The target is a sporulation-control protein from Pseudonocardiaceae, and the binder is a 64-residue miniprotein.

Target sequence: MTLSEVGIGGPSVTTVLDSPHAMPGQEVRGQLRVHGGAAAGEIGQVVLSLVTEMESETGLGGGAEYARLVVREGLRLAAGEPAILPFRLPVPWEMPITAVGGSPLPRSAAAIRTELMIPGTPGKGDLDWVRVNPLPAQQQVLDAFGQLGFSLRGNGVEAGRVRGLPQELGSYQALTFRPPTRFADRIEQVELIFVASRGELCVRLTADRREARFPHGDNDFGDFRMSHLDARVNDWAPMISGWLTLTAERGQ

Starting binder sequence: MDYEIDFKLDDKIIKARISPDLSFASVISREFGGQAFIVSRDGDEFKLYSAEAELLDTTYVVLR

Computed backbone of the complex, before any changes:
Amino acid sequence: MTLSEVGIGGPSVTTVLDSPHAMPGQEVRGQLRVHGGAAAGEIGQVVLSLVTEMESETGLGGGAEYARLVVREGLRLAAGEPAILPFRLPVPWEMPITAVGGSPLPRSAAAIRTELMIPGTPGKGDLDWVRVNPLPAQQQVLDAFGQLGFSLRGNGVEAGRVRGLPQELGSYQALTFRPPTRFADRIEQVELIFVASRGELCVRLTADRREARFPHGDNDFGDFRMSHLDARVNDWAPMISGWLTLTAERGQ
Amino acid sequence: MDYEIDFKLDDKIIKARISPDLSFASVISREFGGQAFIVSRDGDEFKLYSAEAELLDTTYVVLR
């Protein structure tokens, strides 16, 4: 074990977020508090990342990076010298949410990872948890699911692109629900995918019918796309209920 | 390429778009004060529904 591995003499960083809350399409803001080590030196880069990690029995693992910002290139510090680096980190519109209505979603976490990149030396870093809250319209859709009697079965981020969705990222978040009791004999589950961009929100609903052995119109998909303004004023509960009713009646 | 379908309701036109891969899509109509509708497709048959799943119009379009 080298002196660098025990952390003796290297520069350090503490990340101070303005808020522990984030939202798709917005910014995470704050400042980095960097201190020089025992000797004068140069930090090659100071880097922020917005990452997700899946919870597991072995802890958070295999995260994905959704945003990256080089806050500074070439930061020279004297021994013990402080530096304050303000930052604004854009959050992708397609960022997975990690909470709904103030409650965390299962098996999801997001964080700001800070790294001091020092040539030839293991750098120092910091990790600060953030809560990614839904856009107003995403929250309204999820509230409508609750009002209609859906119950959450699962939450995950899947690799790949869903056909017909206007994804820019190579992964997507899917939320799965048990349907309301009155539909349970015909519909086994419903999958909800959000794809947001600057201009619009796309809500993809997929129903998994109990007798989906037949090829006739088995793709029970609905795409509900609208501007963010329209999405915020839309009455989602009747629309989702209407879709669910029509889907349950197909093939009768 | 999305299908583009005109529906008639109360002497007004509701323009709808739906991808060939979809069974259902939303329609927001400014002619009806921002009211939401559901369009469905089954082959060449296109239907317009209210948000309460009331059938409002049926149109057949040969798109090939």
């Amino acid at each position: 074990m080298t002196l660098s591995e025990v952390g003796i003499g290297g520069p350090s960083v503490t990340t101070v977020l303005d808020s522990p809350h984030a939202m798709p399409g917005q910014e995470v803001r704050g400042q980095l508090r960097v201190h020089g080590g025992a000797a004068a030196g140069e930090i090659g880069q100071v880097v922020l990342s917005l990452v997700t990690e899946m919870e597991s029995e072995t802890g958070l693992g295999g995260g994905a990076e959704y945003a990256r910002l080089v806050v500074r290139e070439g930061l020279r510090l004297a021994a013990g010298e402080p530096a304050i680096l303000p930052f604004r980190l854009p959050v992708p519109w397609e960022m997975p949410i990690t909470a709904v209505g103030g409650s965390p979603l299962p098996r999801s976490a997001a964080a700001i990872r800070t790294e001091l990149m020092i040539p030839g030396t293991p750098g120092k870093g910091d990790l600060d948890w953030v809560r990614v809250n839904p856009l107003p319209a995403q929250q309204q859709v999820l509230d409508a699911f609750g009002q209609l009697g859906f119950s959450l079965r699962g939450n995950g981020v899947e690799a790949g692109r869903v056909r017909g969705l206007p994804q820019e990222l190579g992964s997507y978040q899917a939320l799965t629900f048990r349907p309301p009791t009155r539909f349970a004999d015909r519909i086994e589950q419903v999958e909800l995918i959000f794809v947001a961009s600057r201009g619009e929100l796309c809500v993809r609903l997929t129903a998994d019918r109990r007798e989906a052995r037949f090829p006739h119109g088995d793709n029970d998909f609905g795409d509900f796309r609208m501007s963010h303004l329209d999405a915020r004023v839309n009455d989602w509960a009747p629309m989702i209920s209407g879709w669910l009713t029509l889907t349950a009646e197909r093939g009768q | 390429m999305d299908y583009e379908i005109d529906f008639k309701l109360d002497d007004k036109i509701i323009k709808a778009r739906i991808s060939p891969d979809l069974s259902f899509a939303s329609v927001i109509s400014r002619e009806f004060g921002g009211q939401a509708f559901i369009v469905s497709r089954d082959g060449d048959e296109f239907k317009l529904y209210s948000a309460e799943a009331e059938l409002l119009d049926t149109t057949y379009v040969v798109l090939r």

Every structure and every binding outcome described here was computed, not measured in an experiment.

Trial 1 made one change to the starting design, which served as the first running best: S to I at position 23, in a binder loop. The prediction was level with the running best, so the starting design was kept. S23 had hydrogen-bonded through its side chain to the backbone of the target's N219, and its own backbone had paired with the backbone of F221. I23 kept the F221 pairing, lost the N219 bond and packed against the target's R250, while the binder's R41 lost a backbone hydrogen bond to R250. The new nonpolar contact may roughly have offset the lost polar ones.

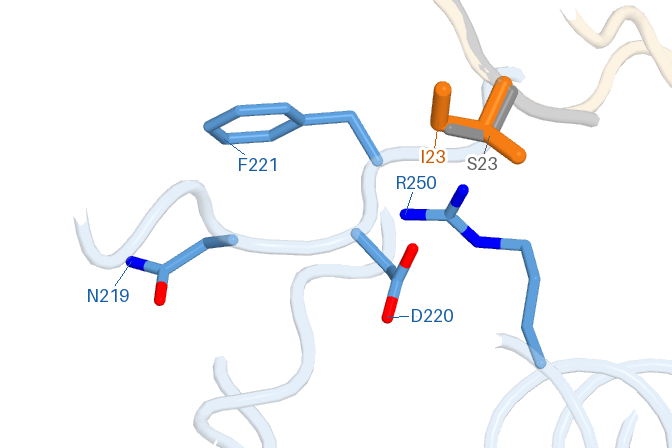
Close-up of S to I at position 23, with the old side chain in gray, the new one in orange and the target's N219, D220, F221 and R250 in blue. These views use one predicted model apiece and draw its polar contacts as dashes; the text follows the consensus of the predictions, so the two can differ.

Trial 2 combined four changes: A to Y at position 25, S to R at 26, Y to M at 49 and A to M at 51. It scored far below the running best and was dropped. In the running best, A25 only brushed the target's D223 and F224. S26, also on strand 3, paired with the backbone of D223, touched F224 and hydrogen-bonded to the backbone of R225. Y49 on strand 5 packed against L246, and A51 in a loop rested on M239. The variant gave no dependable placement, so its new contacts are unknown. Three bulkier side chains arriving together may have been hard to fit, but the changes cannot be separated.

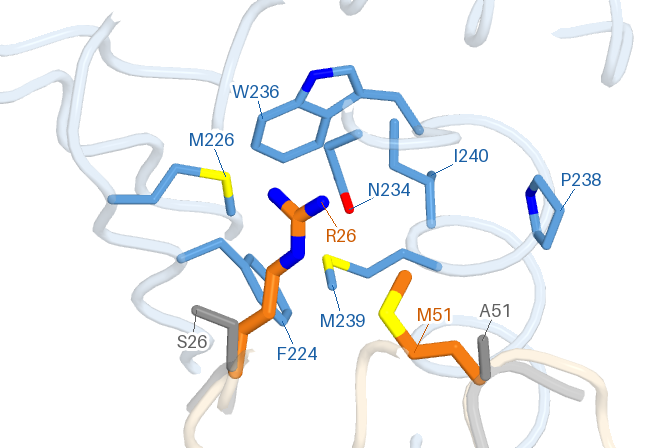
Close-up of S to R at position 26 and A to M at position 51, laid onto the earlier design's pose, with the target's F224, M226, N234, W236, P238, M239 and I240.

Trial 3 changed D to Q at position 21, S to Y at 23 and F to W at 37. The variant was predicted to bind far worse, and the running best stayed in place. D21, in a loop, had formed a salt bridge with the target's R163. S23 held its bonds to N219 and F221, and F37 on strand 4 lightly touched M239. No reliable pose came back for the variant. Glutamine has no charge and cannot replace the salt bridge with R163, which may have contributed, though the two larger aromatic changes are equally open to suspicion.

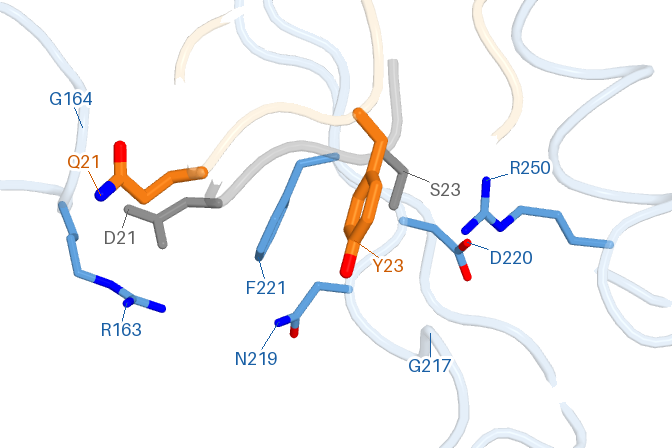
Close-up of S to Y at position 23 and D to Q at position 21, laid onto the earlier design's pose, with the target's R163, G164, G217, N219, D220, F221 and R250.

Trial 4 paired S to G at position 23 with D to N at position 42. It came out behind in the prediction, by a plain margin, and was not carried forward. S23 was the loop residue bonded to the target's N219 and F221, while D42 on strand 4 sat only at the edge of R250. The variant's placement was too uncertain to read contacts from. Glycine has no side chain with which to keep the N219 bond, and asparagine gives up a negative charge near an arginine; either loss could have mattered.

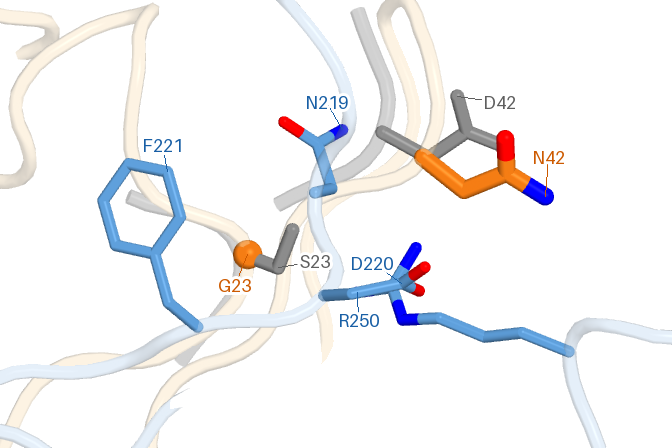
Close-up of S to G at position 23 and D to N at position 42, with the target's N219, D220, F221 and R250.

Trial 5 brought together L to S at position 22, Y to W at 49 and A to P at 51. It scored far above the running best and replaced it. L22, in a loop, had packed on the target's F221 and D223; S22 instead hydrogen-bonded to D223. W49 kept the contact with L246 that Y49 had made. P51 moved from M239 to P238, and its backbone paired with that of G242. The binder's F24 also gained contact with F224, although S26 lost its backbone pairing with D223 and A53 its contact with G242. A polar serine plausibly suits the charged D223 better than leucine does, but the gain belongs to the three changes jointly.

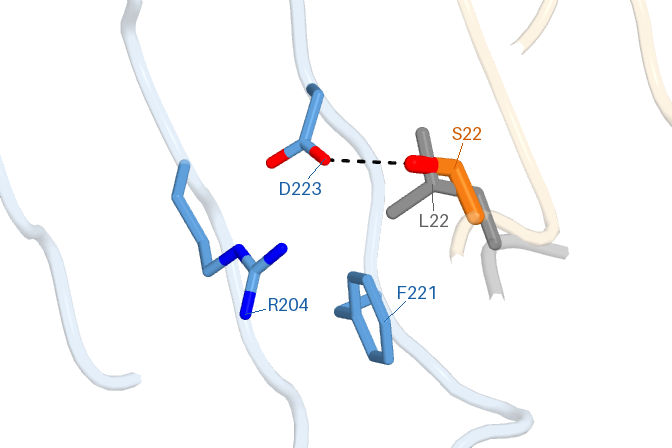
Close-up of L to S at position 22, with the target's R204, F221 and D223.

Trial 6 changed two neighbors on strand 3, F to Y at position 24 and A to I at position 25. The modelled interaction got weaker, and the trial 5 design remained the running best. F24 had paired with the backbones of the target's F221 and D223 and packed on F224, W243, L246, T247 and R250. Y24 kept the D223 pairing and the packing on W243 and L246, and its side chain bonded to the backbone of L246, but the other contacts went. I25 touched D223 and F224 as lightly as A25 had. The net loss of contacts around position 24 fits the weaker prediction, without showing which change caused it.

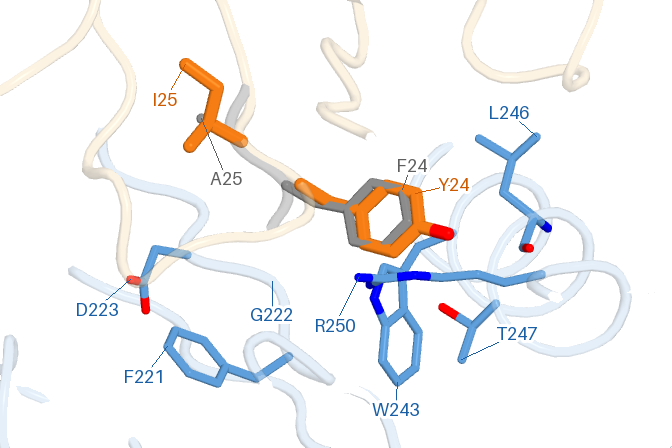
Close-up of F to Y at position 24 and A to I at position 25, with the target's F221, G222, D223, W243, L246, T247 and R250.

Trial 7 changed S to A at position 26, on strand 3, and A to G at position 36, on strand 4. The pair was computed to be favorable and became the running best. A26 packed on the target's F224 and M239 just as S26 had, and G36 stayed at the fringe of N234 and M239 like the alanine before it. Elsewhere, the binder's I28 picked up a contact with D230. Alanine, lacking serine's hydroxyl, may be more at ease against two nonpolar side chains; the contacts themselves explain little more.

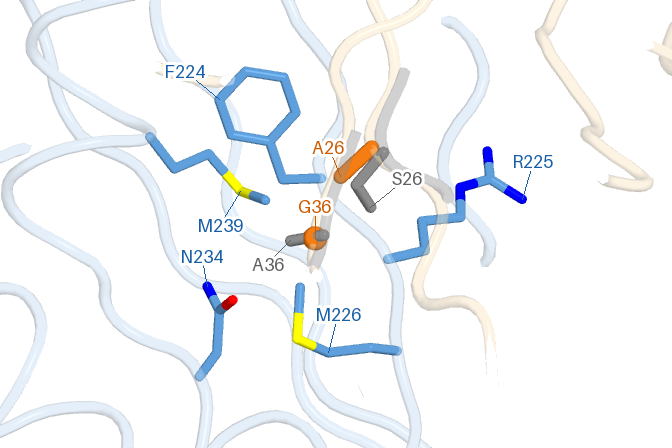
Close-up of S to A at position 26 and A to G at position 36, with the target's F224, R225, M226, N234 and M239.

Trial 8 made four changes: S to I at position 23, F to Y at 24, G to F at 34 and E to Q at 52. The variant came out ahead in the prediction and took over as the running best. I23 kept its backbone pairing with the target's F221 and packed on R250, giving up S23's contacts with N219. Y24 held both backbone pairings, with F221 and D223, and its side chain bonded to the backbone of L246, though it no longer touched T247 or R250. F34 on strand 4 just reached D230, and Q52 in its loop just reached P238; neither predecessor had a steady contact. I28 gained N234, while R41 lost its backbone bond to R250. Tyrosine can pack and hydrogen-bond at once, which may have helped here, yet no single change can be credited.

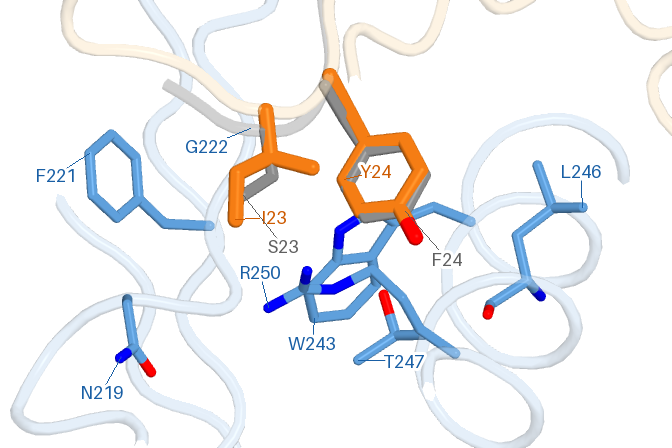
Close-up of F to Y at position 24 and S to I at position 23, with the target's N219, F221, G222, W243, L246, T247 and R250.

Trial 9 tested D to R at position 2, F to H at 37 and Q to L at 52. It was predicted to bind far worse and was set aside. D2, in a loop, had formed a salt bridge with the target's R225, whereas R2 had no lasting contact. H37 brushed M239 as F37 had, and L52 lost the slight touch on P238. The whole binder shifted on the target, and Y24 lost its backbone pairing with F221. Placing a positive charge where a negative one had faced an arginine is a likely contributor, though not an isolated one.

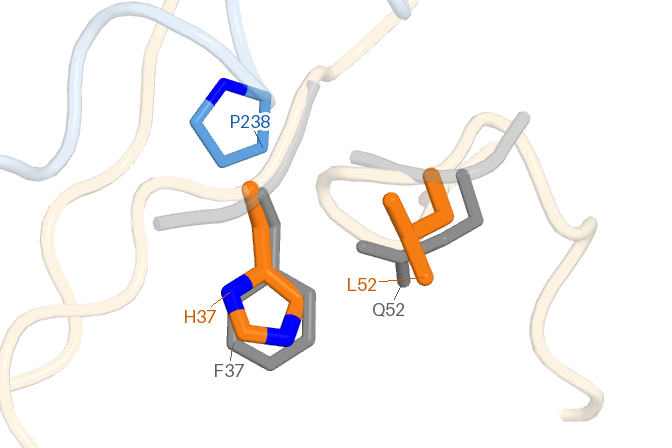
Close-up of F to H at position 37 and Q to L at position 52, with the target's P238.

Trial 10 combined I to A at position 23, F to W at 37 and I to F at 38. Its score fell far below the running best, which was retained. A23 kept the backbone pairing with the target's F221 but no longer packed on R250. W37 touched M239 no more firmly than F37 had. On strand 4, F38 held the contacts of I38 with M239, G242 and L246 and added W243. Meanwhile I28 lost M226 and D230, and S22 exchanged its bond to D223 for bonds to the backbones of F221 and D223. The extra contact at position 38 evidently did not make up for the rest, perhaps because the larger side chains disturbed their surroundings.

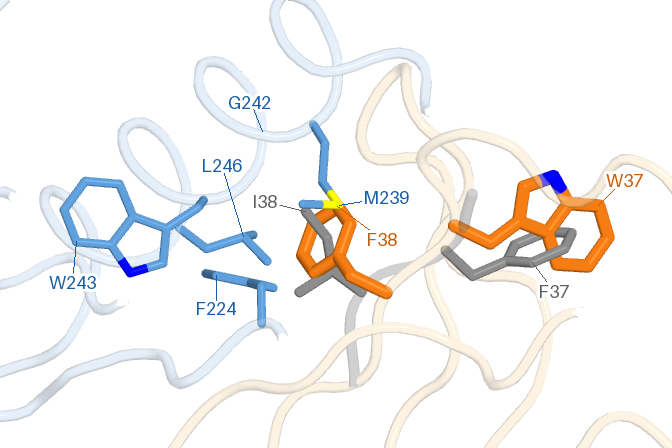
Close-up of I to F at position 38 and F to W at position 37, with the target's F224, M239, G242, W243 and L246.

Trial 11 introduced asparagine twice, S to N at position 22 and I to N at position 28. The outcome was far worse, and nothing was carried forward. S22 had hydrogen-bonded to the target's D223, and I28 on strand 3 had packed on M226, D230 and N234. The variant could not be placed with confidence. Polar asparagine is a poor match for the nonpolar M226, which may be part of the reason, but the change at position 22 came with it.

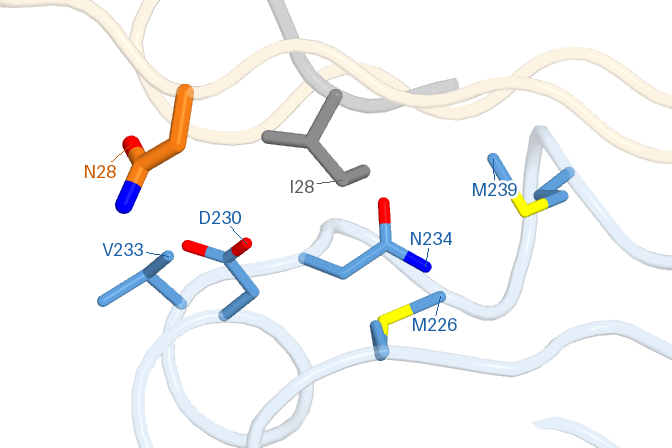
Close-up of I to N at position 28, laid onto the earlier design's pose, with the target's M226, D230, V233, N234 and M239.

Trial 12 made three changes along strand 3: Y to L at position 24, A to K at 25 and I to L at 28. Together they were computed to be strongly unfavorable, so the running best stood. Y24 had bonded to the backbone of the target's L246 and packed on F224, W243 and L246. A25 lay lightly by D223 and F224, and I28 covered M226, D230 and N234. No trustworthy pose emerged. Leucine cannot form tyrosine's side-chain hydrogen bond, which is one possible cause among three.

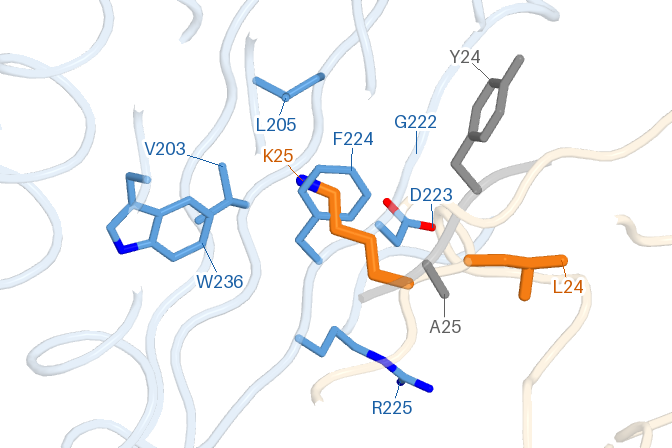
Close-up of Y to L at position 24 and A to K at position 25, laid onto the earlier design's pose, with the target's V203, L205, G222, D223, F224, R225 and W236.

Trial 13 made a single change, I to W at position 23. It was predicted to bind better and became the running best. I23 had packed only on the target's R250; W23 kept that contact and the backbone pairing with F221, and also packed on D220, F221, W243, L246 and T247. Y24 now bonded through its side chain to the backbones of L205 and G222 and packed on L205. There were costs: D2 lost its salt bridge with R225, D21 its packing on R163, and S22 its bond to D223. The broad aromatic surface of tryptophan probably outweighed them.

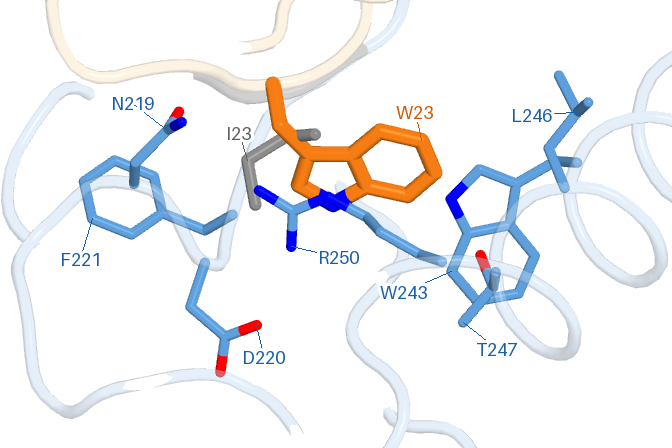
Close-up of I to W at position 23, with the target's N219, D220, F221, W243, L246, T247 and R250.

Trial 14 changed only F to Y at position 34, on strand 4. The prediction was essentially unchanged, and the running best kept its phenylalanine. F34 had packed on the target's V233; Y34 touched V233 more lightly and grazed D230. The two rings are similar in size, which may be why so little changed at this modest contact.

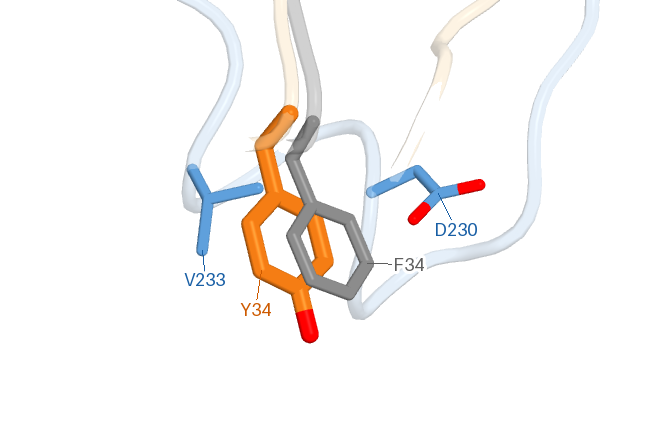
Close-up of F to Y at position 34, with the target's D230 and V233.

Trial 15 also tested one change, P to G at position 51. It scored far below the running best and was rejected. P51 had packed on the target's P238 and M239 and paired through its backbone with G242; G51 only skimmed all three. The binder shifted, and W23 lost its packing on F221, W243 and L246. Glycine removes the nonpolar side chain and makes the loop more flexible, a plausible reason for such a large loss.

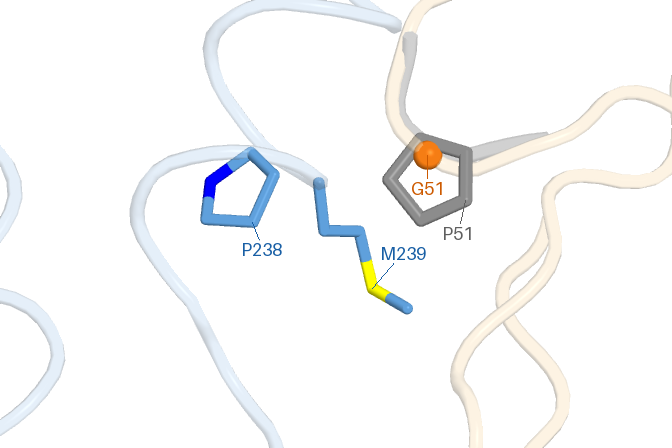
Close-up of P to G at position 51, with the target's P238 and M239.

Trial 16 changed A to G at position 25, I to M at 28 and I to T at 38. The variant came out far behind in the prediction, leaving the running best untouched. A25 had made only slight contact with the target, but I28 packed on M226, D230 and N234, and I38 on F224, M239, G242 and L246. The new pose was not dependable. Threonine is more polar than isoleucine and so less suited to that largely nonpolar patch, though its share of the loss is unknown.

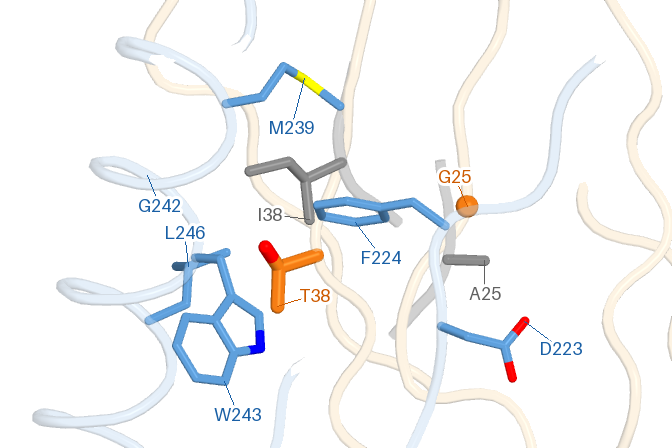
Close-up of I to T at position 38 and A to G at position 25, laid onto the earlier design's pose, with the target's D223, F224, M239, G242, W243 and L246.

Trial 17 combined W to K at position 23, A to F at 26, W to Y at 49 and P to A at 51. The modelled interaction became far weaker, and the variant was discarded. K23 formed a salt bridge with the target's D220 and kept the F221 backbone pairing, but lost the packing on F221, W243, L246 and T247 and put its positive charge near R250. F26 added M239 and W243 to the contact with F224, and Y49 still packed on L246. A51 kept P238 but lost M239 and the pairing with G242. One salt bridge probably could not repay the lost aromatic packing, though four changes were in play.

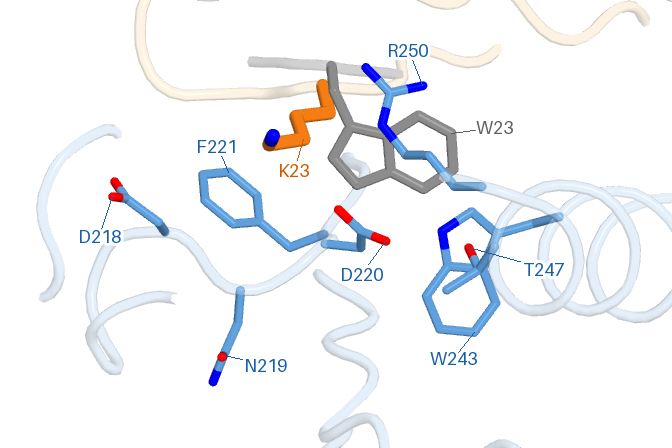
Close-up of W to K at position 23, with the target's D218, N219, D220, F221, W243, T247 and R250.

The best design overall was therefore the one from trial 13, predicted to bind far better than the start. It carries S22, W23, Y24, A26, F34, G36, W49, P51 and Q52.

Final binder sequence: MDYEIDFKLDDKIIKARISPDSWYAAVISREFGFQGFIVSRDGDEFKLWSPQAELLDTTYVVLR

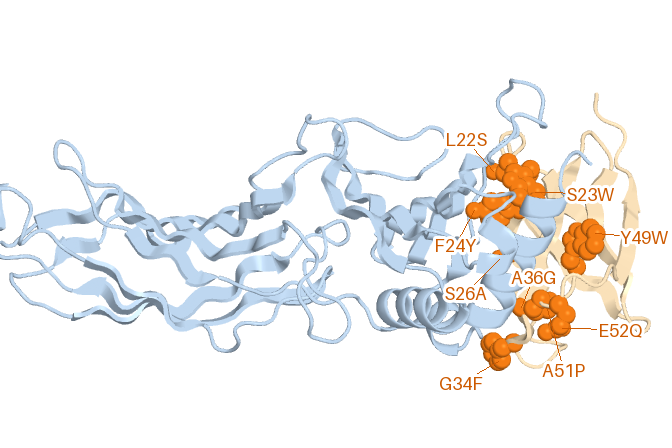
The whole final complex, with the target in pale blue, the binder in pale orange and the side chains that differ from the start as orange spheres.

For this target, the predictions favor a binder that lays a broad aromatic side chain at position 23 over F221, W243, L246, T247 and R250. Tryptophan beat isoleucine there on its own, isoleucine merely equalled serine, and lysine, alanine, glycine and tyrosine appeared only in losing combinations. They also favor proline at position 51, against P238 and M239: glycine alone was very costly, and methionine and alanine fell in groups.

The other lessons are less certain because the changes came together. Nonpolar isoleucine is best kept at positions 28 and 38, since every replacement tried was part of a loss. Small alanine looks suitable at 26, where arginine and phenylalanine featured in failures, and at 25, where nothing tried helped. Tryptophan at 49, over L246, and serine at 22 arrived in a winning set. Tyrosine at 24 lost in one combination and won in another, so its value depends on its surroundings. An aromatic ring at 34 seems sufficient, with phenylalanine and tyrosine about equal. Aspartate at 21 offers R163 an opposite charge and is worth keeping.

What the predictions advise against is glycine at 51, polar side chains facing M226 or the patch around M239 and L246, trading the packing at 23 for a lone charge, and several bulky changes at once.